# Stepwise mutation of a helical minibinder against a DUF1318 domain-containing protein

The target is a DUF1318 domain-containing protein from Gammaproteobacteria, possibly a single domain of it.

Target sequence: MKASKLLVTFTALSMAFSAWALSLDSAKNQGLVGETASGYLAAVSSNAQVQALIDDVNAKRKAKYQQLAKKNGISLSQVEALAGKKAIEKTAKGHYVKVNGSWVKK

The binder is a 94-residue helical minibinder.

Starting binder sequence: EEEEEEEEESESEFVRRMRRLFRAYLRRVRREGGGDEALPRFLAEAIEYYMELSDEDQRFFLSELREMYKEGKLDPRLYKALLDIIASLDDMFQ

Here is the predicted structure of the unmutated complex.
């Protein structure tokens, strides 16, 4: 059975390929993603490219939030909430933020 | 333009609110019996306050924070932690 070797190789190539498909700035300009109070991106309009971007950005953000929380002795959830407030505050006019479960254009 | 030089001794409403924040922290430390245990809670509260300020008031907040640190009126660990958290978040969402 050789399916497991092929699957591992294909998965690695897919992850690298996804990193090149759609930029965060482009996704925000097109109204495809937005910032949330959680400190993480969410899809306004989802497809495979959008979800791959969100997964990549959010994984990198979580790693940074964990690092900052540990370094300063505060909880991950506190860092995430602070980051979410900052992300929403800094969102450019015309881009989406999620407020009380609904998407609002800034 | 230096028409506001005569106000150097008067306390702005912003500075008064900022000092109330830090006084509330000190009162909490005395009531809870441990400065080190209160630091993480205060950090979260201070950063939340900072994040709600305008860009101009954020710069003024950092300036006043530095002044308090220079005067020995601010715990060095609190100052350095606030700067680290603020700078890290600003860098992420520039």
């Amino acid at each position: 059975m050789k399916a497991s070797k092929l699957l591992v190789t294909f998965t690695a190539l897919s992850m690298a390929f996804s990193a090149w498909a759609l930029s965060l700035d482009s996704a925000k300009n097109q109204g495809l993603v937005g910032e949330t109070a959680s400190g993480y991106l969410a899809a306004v309009s989802s497809n495979a490219q959008v979800q791959a971007l969100i997964d990549d950005v959010n994984a990198k953000r979580k790693a940074k939030y964990q690092q900052l929380a540990k370094k300063n002795g505060i909880s991950l959830s506190q860092v995430e909430a602070l980051a979410g407030k900052k992300a929403i505050e800094k969102t450019a006019k015309g881009h989406y933020v999620k407020v009380n479960g609904s998407w609002v254009k800034k | 333009e230096e028409e506001e030089e005569e106000e150097e001794e008067s306390e702005s409403e912003f500075v008064r609110r900022m000092r109330r924040l830090f006084r509330a922290y000190l009162r909490r430390v005395r009531r809870e019996g441990g400065g080190d245990e209160a630091l993480p809670r205060f950090l979260a509260e201070a950063i939340e306050y900072y994040m709600e300020l305008s860009d101009e008031d954020q710069r003024f907040f950092l300036s006043e924070l530095r002044e308090m640190y220079k005067e020995g009126k601010l715990d060095p660990r609190l100052y350095k932690a606030l700067l680290d958290i603020i700078a890290s978040l600003d860098d992420m969402f520039q």

The site is mostly helical and rich in lysine. Target residues R61, K64, Y65, L68, K71 and N72 lie on one helical stretch, G73 and I74 form a loop, and Q78, L82, A83, K85, K86, A87, E89 and K90 follow in helical structure. E35 lies on a strand nearby. The binder covers this surface mainly with its helices 3 and 5. In the starting design, binder L43 and I47 meet target I74 and L82, D84 and D90 pair with K71 and K86, and M92 and F93 cover the region around R61.

All structures and effects described here are computed, not measured. Each mutant is compared with the best design so far, and whether any of these proteins binds in reality is unknown.

## 1. M51I

M51 lies on binder helix 3 and makes only marginal contact with target L82. The mutation M51→I replaces a long, flexible hydrophobic side chain with a shorter, branched one. The M51I variant is predicted to bind the target more tightly than the starting design, and it becomes the best design so far. I51 now rests against A81, L82 and K85, its backbone hydrogen-bonds to K85, and binder Q58 also reaches K85. The likely reason is that the compact hydrophobic side chain fits this part of the target more closely.

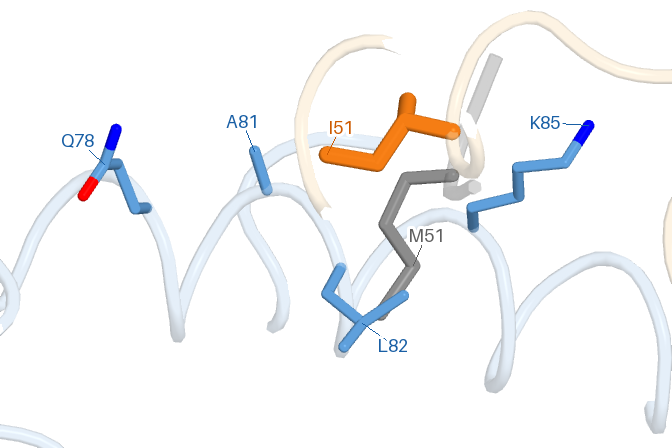
Close-up of M51→I, with the old side chain in gray, the new one in orange and target residues Q78, A81, L82 and K85 in blue. Throughout, dashed lines are the polar contacts of just the one model drawn; some don't hold up in repeat predictions, and the text doesn't count them.

## 2. M92W

M92, near the end of binder helix 5, lies against target R61, K64 and Y65. The mutation M92→W introduces a large aromatic ring. If M92W is made, the binder is predicted to bind the target much worse, so M92 is retained. W92 still touches R61 and K64 but loses Y65. The bulky, rigid ring probably fits this spot less well than the flexible methionine.

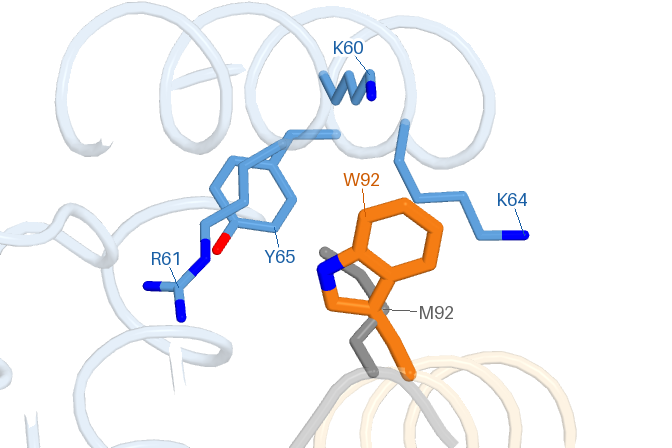
Close-up of M92→W beside target residues K60, R61, K64 and Y65.

## 3. P40A

P40 sits on binder helix 3 and packs against target G73. The mutation P40→A trims the side chain to a single methyl group. I'd call P40A neutral for predicted binding, and the best design so far stays unchanged. A40 has only a faint contact with G73, which suggests that the proline's contact contributes little in this background.

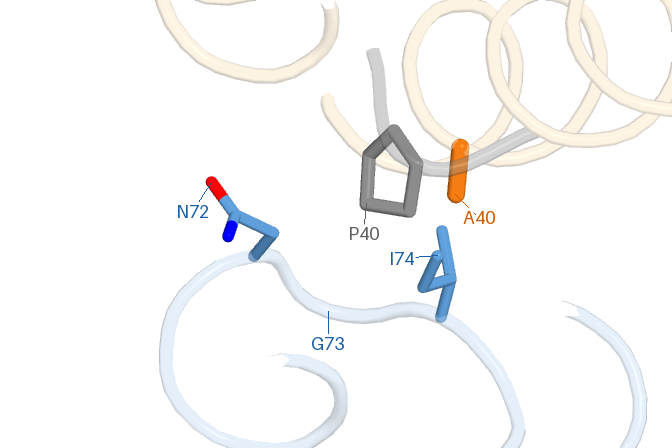
Close-up of P40→A beside target residues N72, G73 and I74.

## 4. I51E

The mutation I51→E returns to position 51, where the isoleucine contacts A81, L82 and K85 and its backbone hydrogen-bonds to K85. The I51E variant is predicted to bind the target less tightly than the best design so far, and I51 is kept. E51 holds only L82; the contact with A81, both contacts with K85 and the one between Q58 and K85 are gone. A charged side chain is probably a poor partner for the hydrophobic surface of A81 and L82, even with a lysine close by.

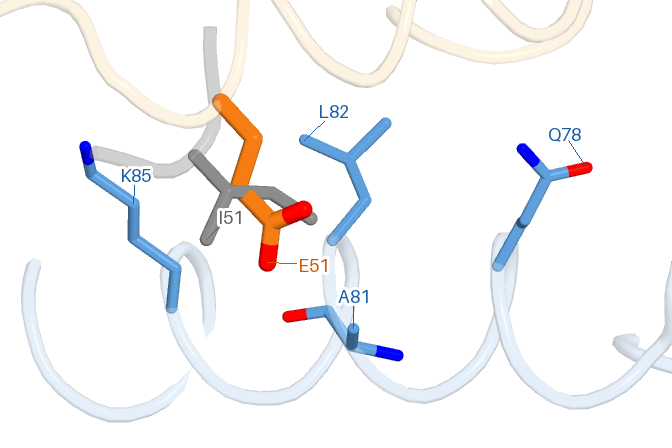
Close-up of I51→E beside target residues Q78, A81, L82 and K85.

## 5. L43W/D84M

This double mutant changes two helices. L43, on helix 3, packs on target N72 and I74, while D84, on helix 5, forms a salt bridge with K71. L43→W enlarges the first side chain, and D84→M removes the charge of the second. If L43W/D84M is made, the binder is predicted to bind much worse, and neither mutation is carried forward. W43 has no lasting contact with the target, and M84 only grazes K71 and N72. Lost packing and a lost charge pair could both contribute, but the pair does not show how much each matters.

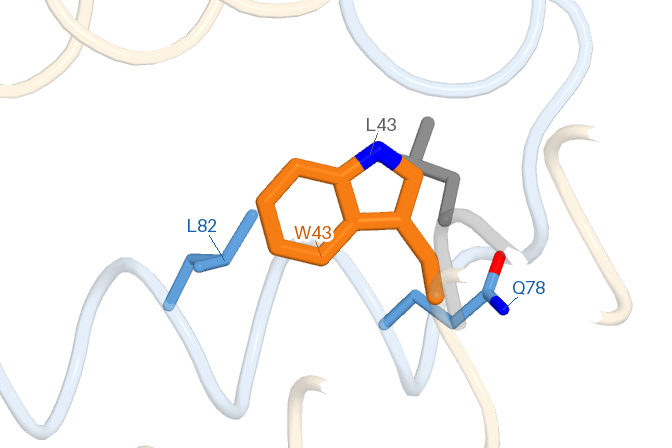
Close-up of L43→W beside target residues Q78 and L82, with the old binder laid onto the new pose.

## 6. M92G

Position 92 is tested again, this time by removal: M92→G deletes the side chain that covers R61, K64 and Y65. I'd call M92G a clear loser in predicted binding, and M92 stays. G92 has only a slight contact with R61. The simplest inference is that this site needs a side chain with hydrophobic bulk, which glycine lacks.

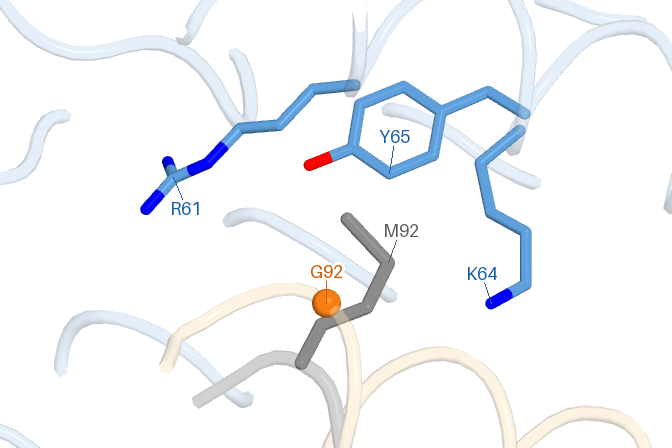
Close-up of M92→G beside target residues R61, K64 and Y65.

## 7. P40L/L53Y

P40 packs on target G73, and L53, in a binder loop, contributes a backbone hydrogen bond to K85. The mutations are P40→L, a larger and more flexible hydrophobic residue, and L53→Y, a polar aromatic one. The P40L/L53Y variant is predicted to bind less tightly than the best design so far and is not adopted. L40 makes only weak contact with G73 and I74, and Y53 makes no stable contact. The lost backbone hydrogen bond may contribute, though the two mutations cannot be separated.

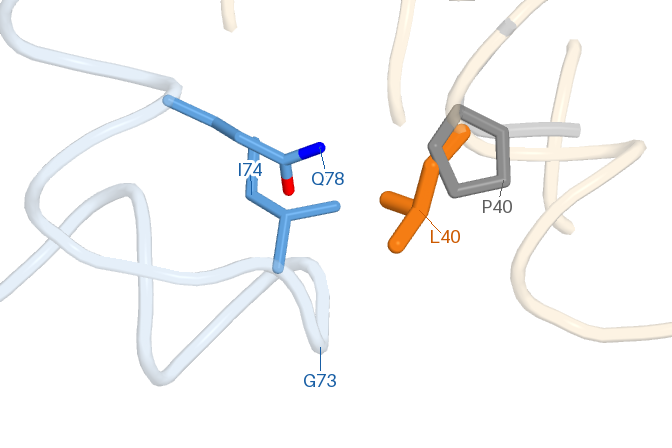
Close-up of P40→L beside target residues G73, I74 and Q78, with the old binder laid onto the new pose.

## 8. F93W

F93, in the loop at the binder's C-terminal end, touches target R61, A83, K86, A87 and K90. The mutation F93→W swaps one aromatic side chain for a larger one that can also hydrogen-bond. If F93W is made, the binder is predicted to bind worse, and F93 remains. W93 gains a hydrogen bond to E35 and keeps R61, A83 and A87, but loses K86 and K90. The new hydrogen bond apparently does not make up for the reduced packing.

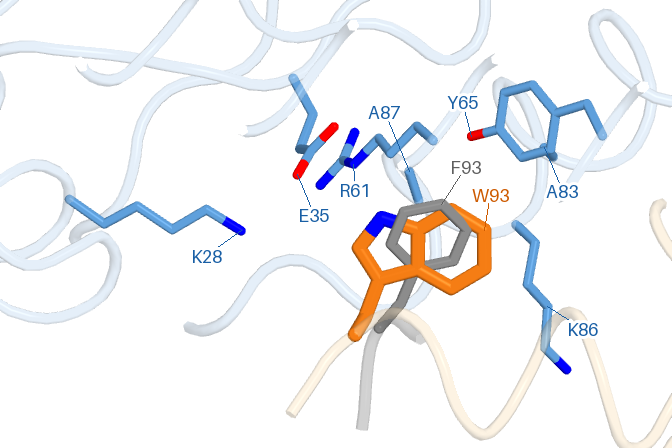
Close-up of F93→W beside target residues K28, E35, R61, Y65, A83, K86 and A87.

## 9. L39N

L39 is on binder helix 3 and has no stable contact with the target in this background. The mutation L39→N makes it polar. I'd call L39N a loser in predicted binding, so L39 is kept. N39 does not touch the target either, and the one recorded loss is the contact between Q58 and K85. That loss lies at another position, and the contacts do not explain the result.

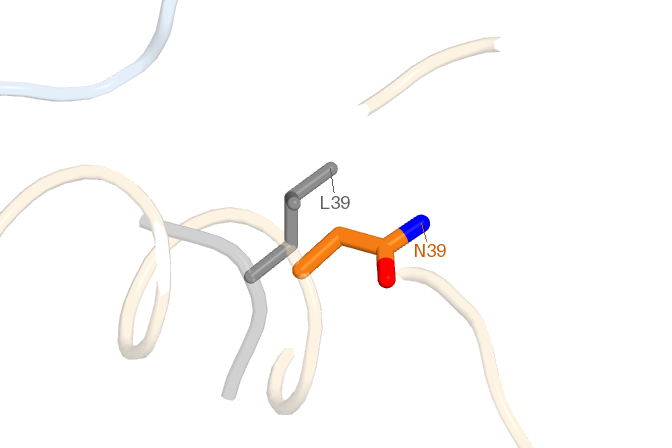
Close-up of L39→N, with no target residue near enough to be drawn.

## 10. Y50H/L53W

Y50, on helix 3, packs on target L82, and L53 provides its backbone hydrogen bond to K85. The mutations are Y50→H, a smaller and more polar ring, and L53→W, a much larger side chain. The Y50H/L53W variant is predicted to bind less tightly than the best design so far, which stays in place. Neither H50 nor W53 keeps a stable contact with the target. Losing both interactions is a plausible cause, but their separate shares are unknown.

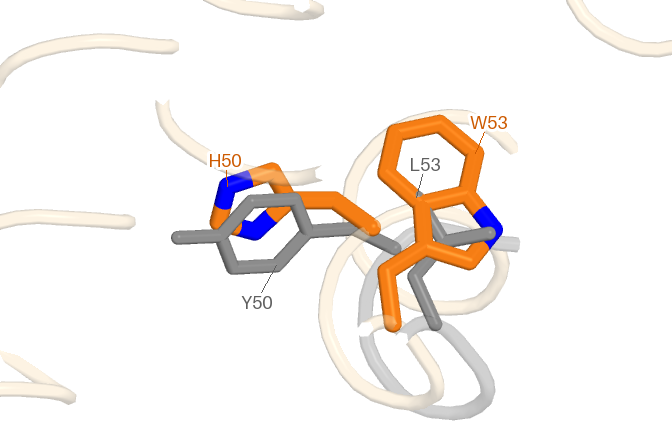
Close-up of Y50→H and L53→W, with the old binder laid onto the new pose and no target residue near enough to be drawn.

## 11. A44T/D84N

A44, on helix 3, makes only weak contact with I74 and Q78, and D84, on helix 5, forms a salt bridge with K71. The mutations are A44→T, which adds a small polar group, and D84→N, which removes the charge but keeps nearly the same shape. If A44T/D84N is made, the binder is predicted to bind much better, and both mutations enter the best design so far. T44 packs on Q78, while N84 packs on K71 and N72 and hydrogen-bonds to N72. L39 now reaches G73, P40 reaches I74 and E48 reaches K85, although Y50 loses L82, I51 loses A81 and L53 loses its hydrogen bond to K85. Asparagine suits a polar partner such as N72, but the gain belongs to the pair and cannot be assigned to either mutation.

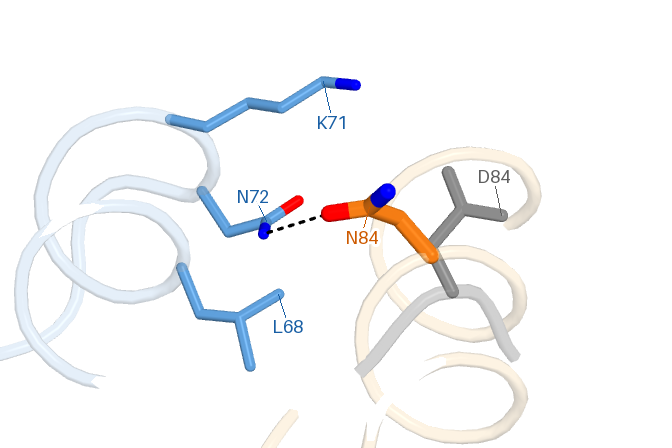
Close-up of D84→N beside target residues L68, K71 and N72.

## 12. P40A

The mutation P40→A is now repeated in the new background, where P40 packs on I74. I'd call P40A a loser in predicted binding this time, and the proline stays. A40 still touches I74, but the neighboring L39 loses G73. The smaller side chain may support this edge of the interface less well, an effect that depends on the background.

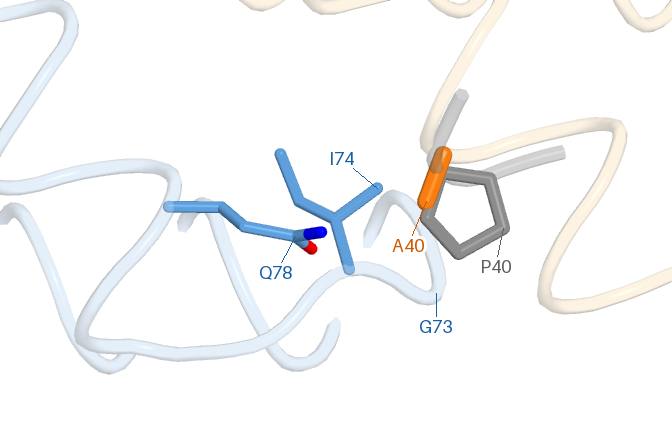
Close-up of P40→A beside target residues G73, I74 and Q78.

## 13. D55Q/F93M

D55, on helix 4, forms a salt bridge with target K90, and F93 covers R61, A83, K86, A87 and K90. The mutations are D55→Q, which removes the charge, and F93→M, which replaces the aromatic ring with a flexible chain. The D55Q/F93M variant is predicted to bind far less tightly than the best design so far and is set aside. Q55 has no stable contact, and M93 keeps only R61 and A87. D90 gains packing on K86, but L39 loses G73 and N84 loses both K71 and its hydrogen bond to N72. The loss of a charge pair and of aromatic packing probably both count, in unknown proportion.

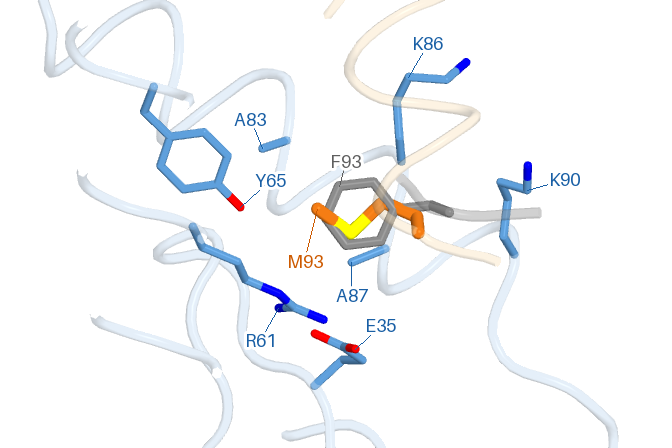
Close-up of F93→M beside target residues E35, R61, Y65, A83, K86, A87 and K90.

## 14. S88A

S88, on helix 5, packs on target L68. The mutation S88→A removes its hydroxyl group. If S88A is made, the binder is predicted to bind equally well, and the best design so far keeps its serine. A88 still packs on L68, though L39 loses G73 and N84 loses K71. The hydroxyl is probably of little use beside a hydrophobic leucine.

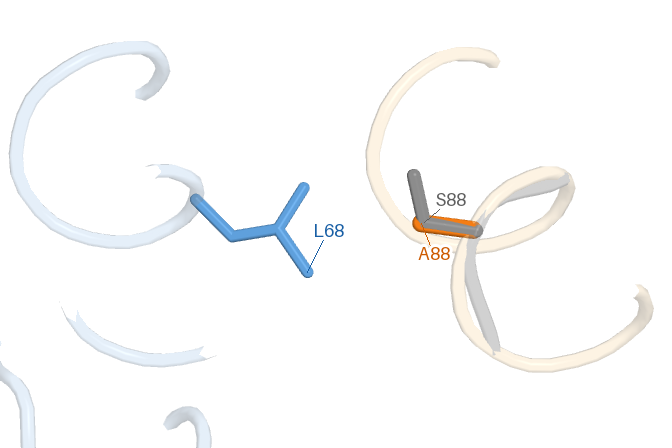
Close-up of S88→A beside target residue L68.

## 15. F60L

F60 is on binder helix 4 and does not contact the target. The mutation F60→L replaces its ring with a smaller hydrophobic side chain. I'd call F60L a loser in predicted binding, and F60 is retained. L60 makes no target contact either, and L39 loses G73. Any effect must be indirect, and the contacts do not show how it arises.

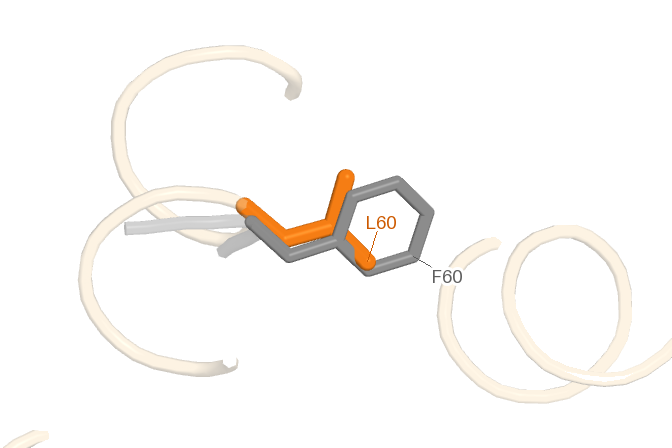
Close-up of F60→L, with no target residue near enough to be drawn.

## 16. P40A/I85V

P40 packs on target I74, and I85, on helix 5, packs on N72. The mutations are P40→A, seen before, and I85→V, which shortens a branched hydrophobic side chain. The P40A/I85V variant is predicted to bind far less tightly than the best design so far, and neither mutation is kept. A40 loses I74, V85 still packs on N72, L39 loses G73 and E48 loses K85. P40A alone costs less in this same background, so I85V probably adds to the harm, perhaps because valine fills less space.

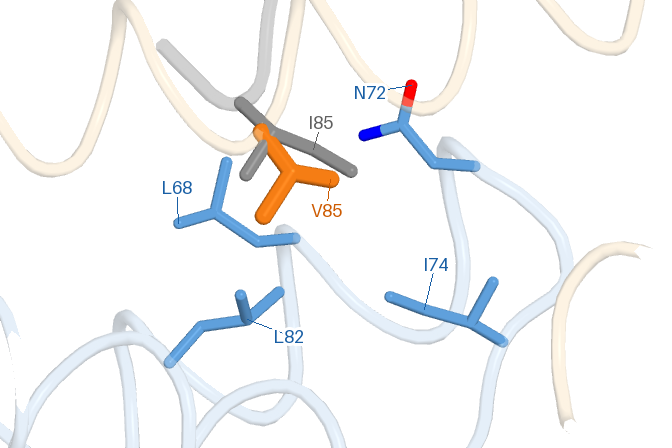
Close-up of I85→V beside target residues L68, N72, I74 and L82.

## The final design

The best design overall carries M51I, A44T and D84N. It is predicted to bind far better than the starting design, with a confidently modelled interface.

Final binder sequence: EEEEEEEEESESEFVRRMRRLFRAYLRRVRREGGGDEALPRFLTEAIEYYIELSDEDQRFFLSELREMYKEGKLDPRLYKALLNIIASLDDMFQ

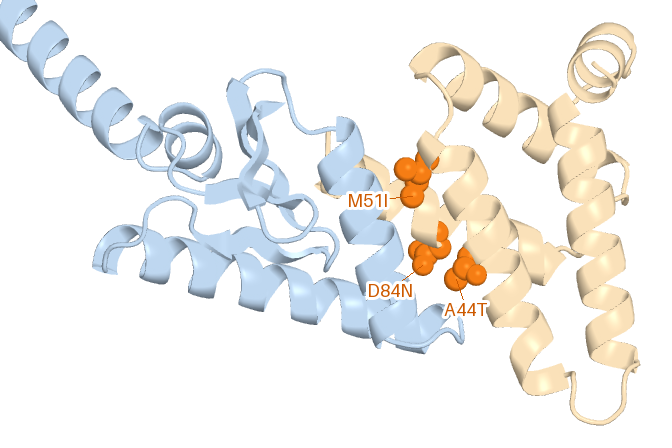
The whole final complex, with the target in pale blue, the binder in pale orange and the side chains that differ from the start as orange spheres.

## What this target wants from a binder

The predictions favor a hydrophobic core flanked by well-placed polar and acidic groups. At position 92, they favor methionine over R61, K64 and Y65; both tryptophan and glycine are strongly disfavored. At 93, phenylalanine is the best choice tried: tryptophan is worse, and methionine fails in a double mutant that also loses D55. At 51, a compact hydrophobic residue near L82 and K85 is preferred to methionine or glutamate.

Near K71 and N72, asparagine at 84 works well together with threonine at 44, although their shares are unresolved. Acidic residues suit the lysines elsewhere: E52, D55 and D90 pair with K85, K90 and K86 in the final model, though only D55 was changed, and never alone. P40 is best kept in the final background, even though alanine was harmless earlier, and I85 is probably better left whole. Position 88 tolerates serine or alanine against L68.

The predictions advise against oversized or missing side chains at 92, a charge at 51, and casual changes at L39 or F60, which can matter even without touching the target.